Q: What surface of the target does the binder cover?

A: The target is a fungal glycine cleavage system H protein. The binder, a 73-residue helical minibinder, lies across a patch of strands and loops and reaches a nearby helix. The patch mixes exposed hydrophobic side chains with acidic ones. All the complexes here are models, and the binding outcomes are predicted from them, not measured.

Q: These are the sequences.

Target: MFARSVASSTFTKCSRPQYLRLRAQKPAFAPAVRSFTASAKAWEKRYTEDHEWVELGEDGTTATIGISEYAAKALGDVVFVELPTADLEVTAGSSIGAVESVKSASDIMSPVSGVVLEANSVLEDKPATINKSPEADGWLAKIKVSAADEISALMDGEAYKKFTEEADDH

Starting binder: SSRYIRILQRFIELLPESGFSDAEMEKNLNRLMRRLMRYFPSLEEFKRDVGALGNRVEHPVIKRIIFDFLAAQ

In silico complex, binder last:
């Protein structure tokens, strides 16, 4: 039997308890964090298996999140985005909104725990910004992170590219 | 509320080009209408505005889907 199409249920399946259990086993960082070069690398975009990205700002506490270009292409033309409201408390891996296209819909899973500072109000009037610029102007929300080490445990760009390429090869 | 009607209208314009069966169109259109309903000031206003849109829809399957949804609310 062929592998099931992931287009209609990809993000729903990733929110299941398996994700939460695997997170509990992530290695604790060690005192090696005394390296300032590790902080520079932590500012690069990180990605989840649910196809969200997160980018920690220079203040070390404000993270911007969105969906990856891979996810935006799979969705097709976005017609509506349900964005989280300011002051919403979120947990990594929980659903905080949704992206709707004619072809499919996906829940937005928060890549980090914290409190929503703002959402990208441009998407209320121009949801196709997600298709045009998913990893820049099409950002979804800014979150004041409560556990920045959650970000360093996520995939970097090279790991995510490999992750998506392996999914496509099958 | 006129923003949400424009969103719904755009979706309806794209839906026949999707290659969906009637059942798939119904599933996807109902999903969007259910999600948008909470952004209207009241259920009465939702029914009025979406009903007006449904009256303008020429596609008979899509028109039926809209009015079946409204009747169920």
């Amino acid at each position: 039997m062929f592998a099931r199409s992931v287009a209609s249920s990809t993000f729903t399946k990733c929110s299941r308890p398996q994700y939460l259990r695997l997170r509990a086993q992530k290695p604790a960082f060690a005192p090696a964090v005394r390296s300032f070069t590790a902080s520079a690398k932590a500012w690069e975009k990180r990605y989840t298996e649910d196809h969200e990205w997160v980018e920690l700002g220079e203040d070390g506490t404000t993270a911007t999140i969105g969906i990856s270009e891979y996810a935006a292409k799979a969705l097709g033309d976005v017609v509506f985005v349900e964005l989280p409201t300011a002051d919403l408390e979120v947990t990594a891996g929980s659903s905080i909104g949704a992206v709707e296209s004619v072809k499919s819909a996906s829940d937005i899973m928060s890549p980090v725990s914290g409190v929503v500072l703002e959402a990208n109000s441009v998407l209320e009037d121009k949801p196709a910004t997600i298709n045009k610029s998913p990893e820049a102007d099409g950002w979804l929300a800014k979150i004041k992170v409560s556990a920045a080490d959650e970000i360093s445990a996520l995939m970097d760009g090279e790991a995510y590219k490999k992750f998506t390429e392996e999914a496509d090869d099958h | 509320s006129s923003r949400y009607i424009r969103i719904l209208q755009r979706f309806i314009e794209l839906l026949p080009e999707s290659g969906f069966s009637d059942a798939e169109m119904e599933k996807n259109l109902n999903r969007l209408m259910r999600r948008l309903m909470r952004y209207f000031p009241s259920l009465e206003e939702f029914k009025r505005d979406v009903g007006a849109l449904g009256n303008r829809v020429e596609h008979p399957v899509i028109k039926r889907i809209i009015f079946d949804f409204l009747a169920a609310q």

With that design as the first baseline, is the binder predicted to bind better with L14Y/Y39R?

A: No, far worse. In the baseline, binder L14 in helix 1 rests on target V102, while Y39 in helix 2 lies against target F80 and hydrogen-bonds to E82. The variant has no reliable placement, so its contacts are unknown. Crowding at 14 or losing the ring at 39 could be responsible.

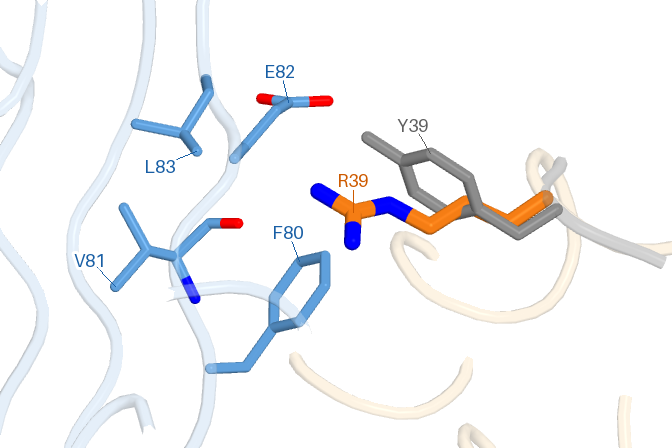
Y39R, laid onto the earlier design's pose near target F80 and E82, with the old side chain gray, the new one orange and target residues blue. Throughout, dashed lines are the polar contacts of just the one model drawn; the text follows the consensus of the predictions, so the two can differ.

Q: Is L36G/R38K expected to enhance or reduce affinity?

A: It is expected to reduce it greatly. Binder L36 covers target F80 and R38 forms a salt bridge with target E82, but the variant cannot be positioned with confidence. Glycine removes a hydrophobic side chain and may weaken helix 2, while lysine keeps the charge with less reach. Their effects cannot be separated.

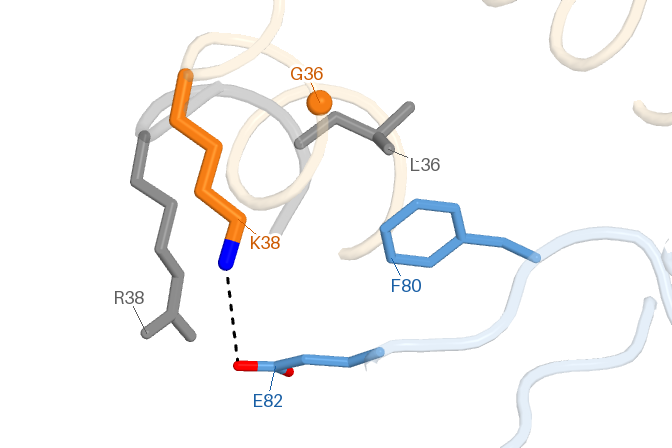
L36G and R38K near target F80 and E82.

Q: Does L32F make the modelled association less stable?

A: No, it becomes more stable. Leucine at this helix 2 position touches target F80 and E100. Phenylalanine keeps those contacts and also reaches V79, probably covering the hydrophobic surface more fully. L32F joins the baseline.

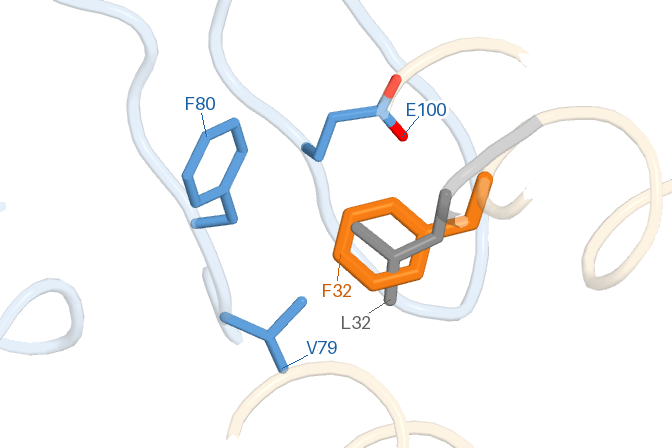
L32F beside target V79, F80 and E100.

Q: If we swap in S18Q/R31K, is the binder predicted to hold on any differently?

A: Yes, it loses hold. Q18 settles against target V102, which serine only grazes, but binder F20 loses its contact there. Baseline R31 pairs with target E100, hydrogen-bonds to the backbone of S101 and S104, and lies against S104 and A105. Lysine merely brushes A105. Losing that network is a plausible cause, though S18Q may contribute.

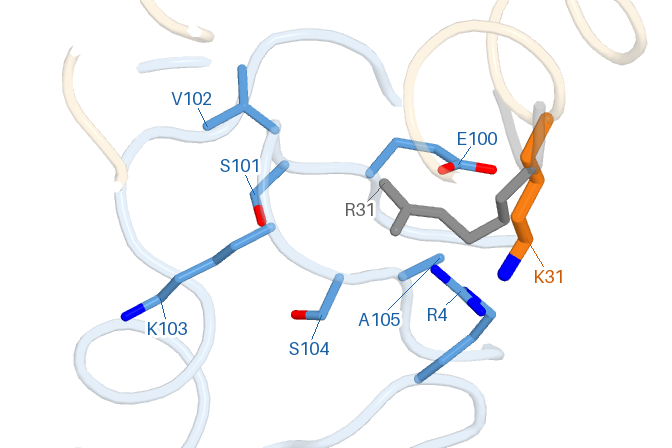
R31K beside target E100, S101, S104 and A105.

Q: Is binding predicted to be better with R35E?

A: No, much worse. Binder R35, in helix 2, lies across target F80 and forms salt bridges with E82 and E100. Glutamate puts a negative charge beside those same acids, likely turning attraction into repulsion. Binder R31 also slips off target A105.

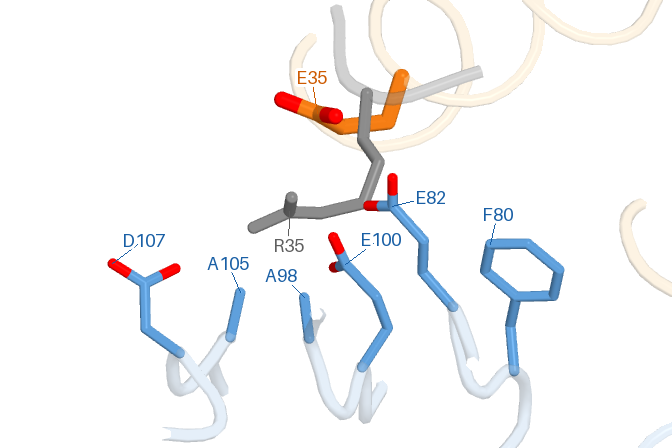
R35E among target F80, E82 and E100.

Q: Should we expect F32Y/R35M to raise or lower affinity?

A: The prediction is a large drop, with no trustworthy arrangement of the complex. Methionine cannot replace the salt bridges from R35 to target E82 and E100. Tyrosine adds a hydroxyl where F32 meets target V79, F80 and E100, which may be costly to bury. Either could matter.

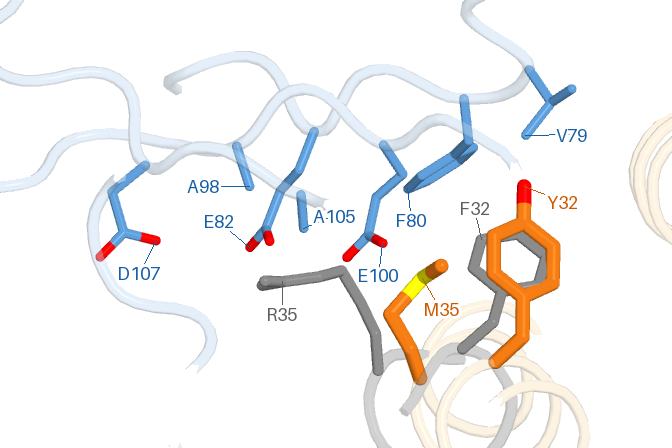
F32Y and R35M near target V79, F80, E82 and E100.

Q: Does L15M/F20L destabilize the predicted association?

A: No, it stabilizes it. M15 in helix 1 touches target V102, as leucine does. In the following binder loop, L20 keeps phenylalanine's contact with V102 but gives up K103. Meanwhile, binder N28 gains hydrogen bonds to the backbone of V102 and K103. The repacking may let the target loop sit closer to helix 2. Neither substitution can take sole credit, and both enter the baseline.

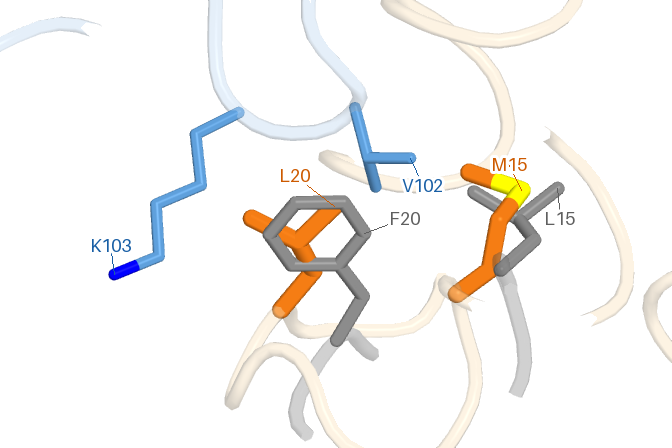
L15M and F20L beside target V102 and K103.

Q: With Y4F/L36I swapped in, does the modelled hold change?

A: Not really; it is about the same. Binder F4 meets target F80 just as tyrosine does, suggesting that the hydroxyl matters little. I36 loses leucine's steady contact with F80, so that contact seems dispensable, at least in this pairing. The baseline stays as it is.

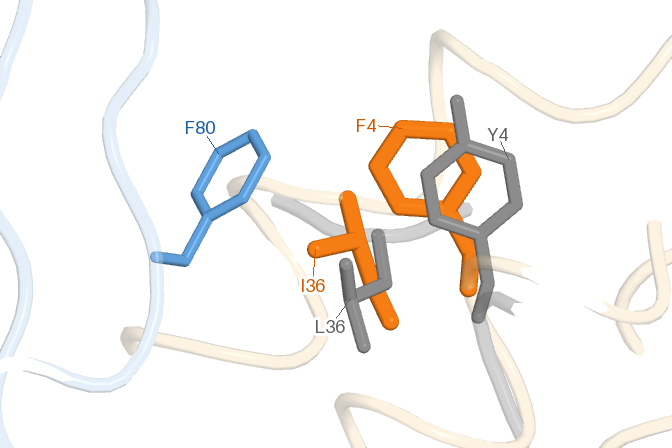
Y4F and L36I around target F80.

Q: Does the prediction show better binding with F11Y/L14W?

A: No, worse. In helix 1, Y11 keeps phenylalanine's contacts with target V79 and V102 and adds S101. W14 extends beyond V102 to D77 and V79. The added contacts do not explain the decline, though the larger side chains may fit awkwardly or bury polar groups.

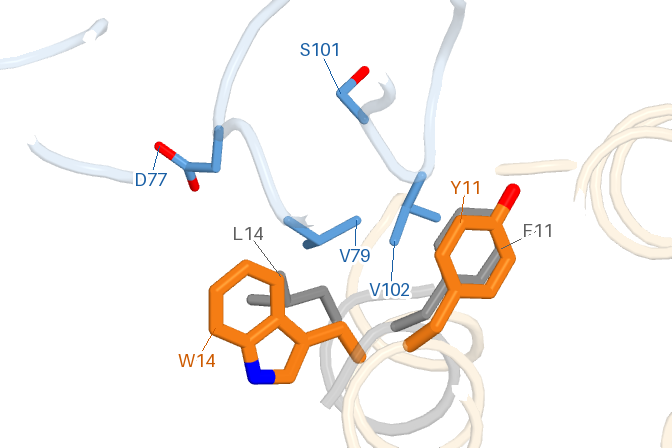
F11Y and L14W near target D77, V79, S101 and V102.

Q: Is I7A/I66T expected to be affinity-enhancing or affinity-reducing?

A: It is expected to be enhancing. Alanine at binder position 7 still touches target F80, and binder R10 and F32 both pick up contact with V79, which F32 also reaches in an earlier model. A smaller side chain may let helix 1 settle closer. Position 66, in helix 4, has no lasting target contact before or after, but an indirect effect remains possible. Both substitutions are carried forward.

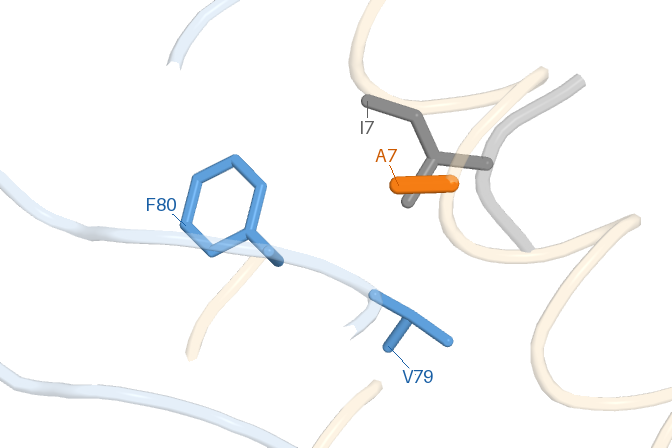
I7A beside target V79 and F80.

Q: Does N28D leave the computed association less stable?

A: Yes, far less stable. The amide of binder N28, in helix 2, hydrogen-bonds to the backbone of target V102 and K103. Aspartate has a similar shape but cannot donate hydrogen bonds from its side chain, and it only skims V102. Binder R31 also loses its contacts with target S101, S104 and A105, suggesting that N28 helps hold this whole stretch in place.

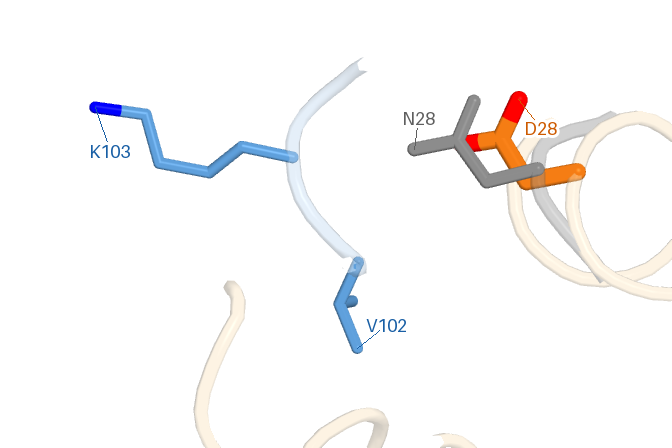
N28D beside target V102 and K103.

Q: If we swap in A7V/R38H, is the predicted grip any different?

A: Yes, it weakens. V7 still touches target F80, but binder R10 and F32 lose V79, and R3 loses a hydrogen bond to the backbone of target E124. That fits the idea that bulk at 7 holds helix 1 away. However, the shorter, mostly neutral H38 also drops arginine's salt bridge to target E82, so the cause may be shared.

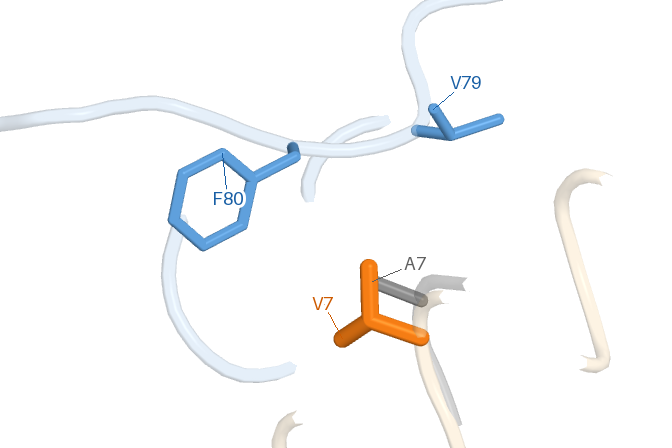
A7V beside target V79 and F80.

Q: Is the binder predicted to bind better with L20I/R35N?

A: No, worse. Binder L20 sits against target V102, whereas isoleucine only brushes V102 and K103. N35 hydrogen-bonds to target E100 but gives up arginine's contact with F80 and its salt bridges to E82 and E100. A short neutral side chain seems a poor replacement, although the looser loop contact could also count.

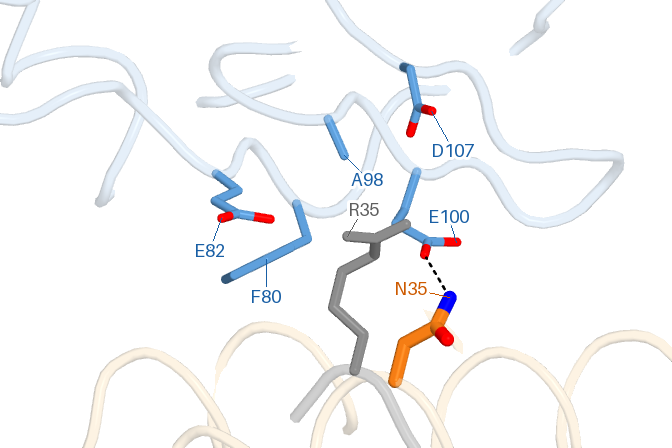
R35N near target F80, E82 and E100.

Q: Is F32I expected to enhance or reduce affinity?

A: It is expected to do neither. Isoleucine keeps the contact with target E100 but loses V79 and F80, while binder R31 gains packing against E100. That may compensate, but the contacts do not clearly explain the tie. An aromatic ring appears optional in this baseline, which keeps F32.

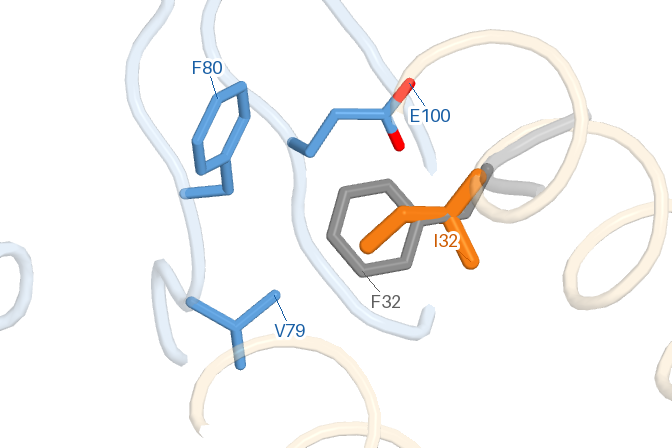
F32I near target V79, F80 and E100.

Q: Does R31V make the modelled association less stable?

A: Yes, it does. Binder R31 pairs with target E100, hydrogen-bonds to the S101 backbone and rests on S104 and A105. Valine makes no sustained target contact, presumably because it lacks the reach, charge and hydrogen-bond donors.

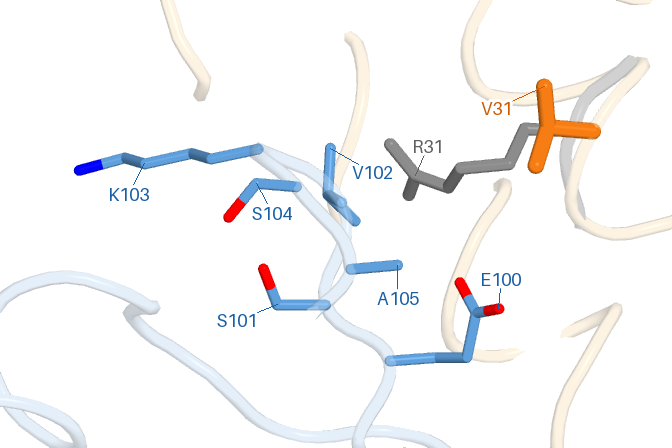
R31V near target E100, S101, S104 and A105.

Q: With R31I swapped in, is the binder predicted to hold on any differently?

A: Yes, it loses much of its hold. Isoleucine likewise gives up arginine's contacts, and the changes spread. Binder R35 leaves target F80, R38 loses its salt bridge to E82, and R3 loses its bond to the E124 backbone. Binder R10 gains a hydrogen bond to the target V79 backbone and a contact with P127, apparently too little to compensate. This wider shift may be why isoleucine fares worse than valine.

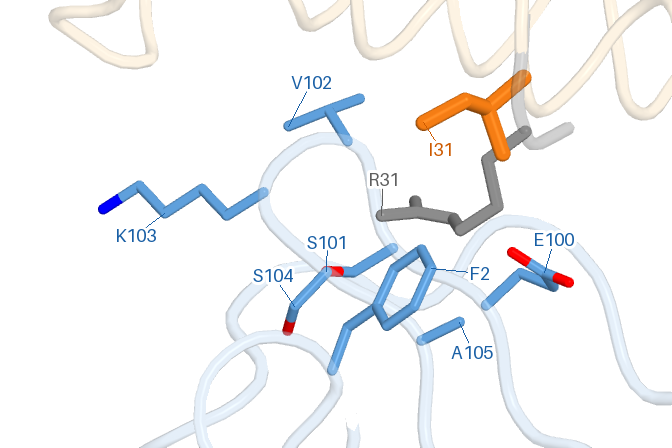
R31I near target E100, S101, S104 and A105.

Q: Which design comes out best overall?

A: The one carrying I7A/L15M/F20L/L32F/I66T. It is predicted to bind far better than the starting design, and its interface is modelled with confidence.

Final binder: SSRYIRALQRFIELMPESGLSDAEMEKNLNRFMRRLMRYFPSLEEFKRDVGALGNRVEHPVIKRITFDFLAAQ

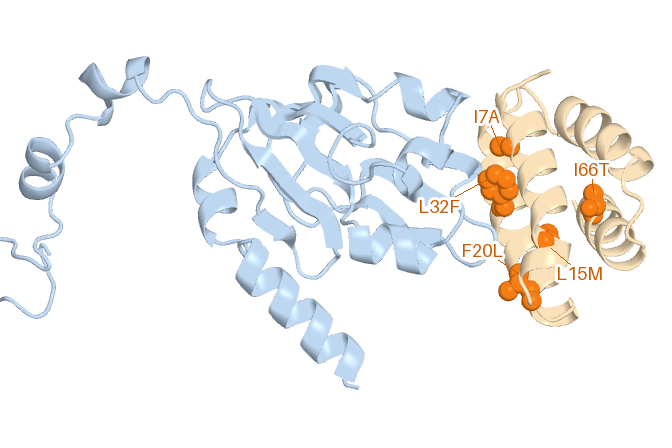
The final complex, with the target pale blue, the binder pale orange and side chains that differ from the start shown as orange spheres.

Q: What does this target want from a binder?

A: The predictions favor hydrophobic cover for target V79, F80 and V102, bordered by positive charges and hydrogen-bond donors. The clearest preferences lie on binder helix 2: asparagine at 28 for the target loop's backbone, arginine at 31 for target E100 and the stretch after it, and arginine at 35 for E82 and E100. Binder R38 and Y39 also engage E82, though the evidence for them comes only from paired substitutions. At the edge, binder R3 and R6 meet target E124 and D125.

For the hydrophobic cover, the models favor phenylalanine at binder position 32, with isoleucine comparable, and F11, L14, M15 and L20 around target V102. Alanine at 7 seems to suit the space beside target F80, while 4 and 36 tolerate a conservative pair of changes.

The predictions argue against acids at binder positions 28 and 35 and against shorter or uncharged replacements for R31 and R35. More tentatively, they disfavor bulkier residues at 7, 11 and 14, glycine at 36 and tyrosine at 32.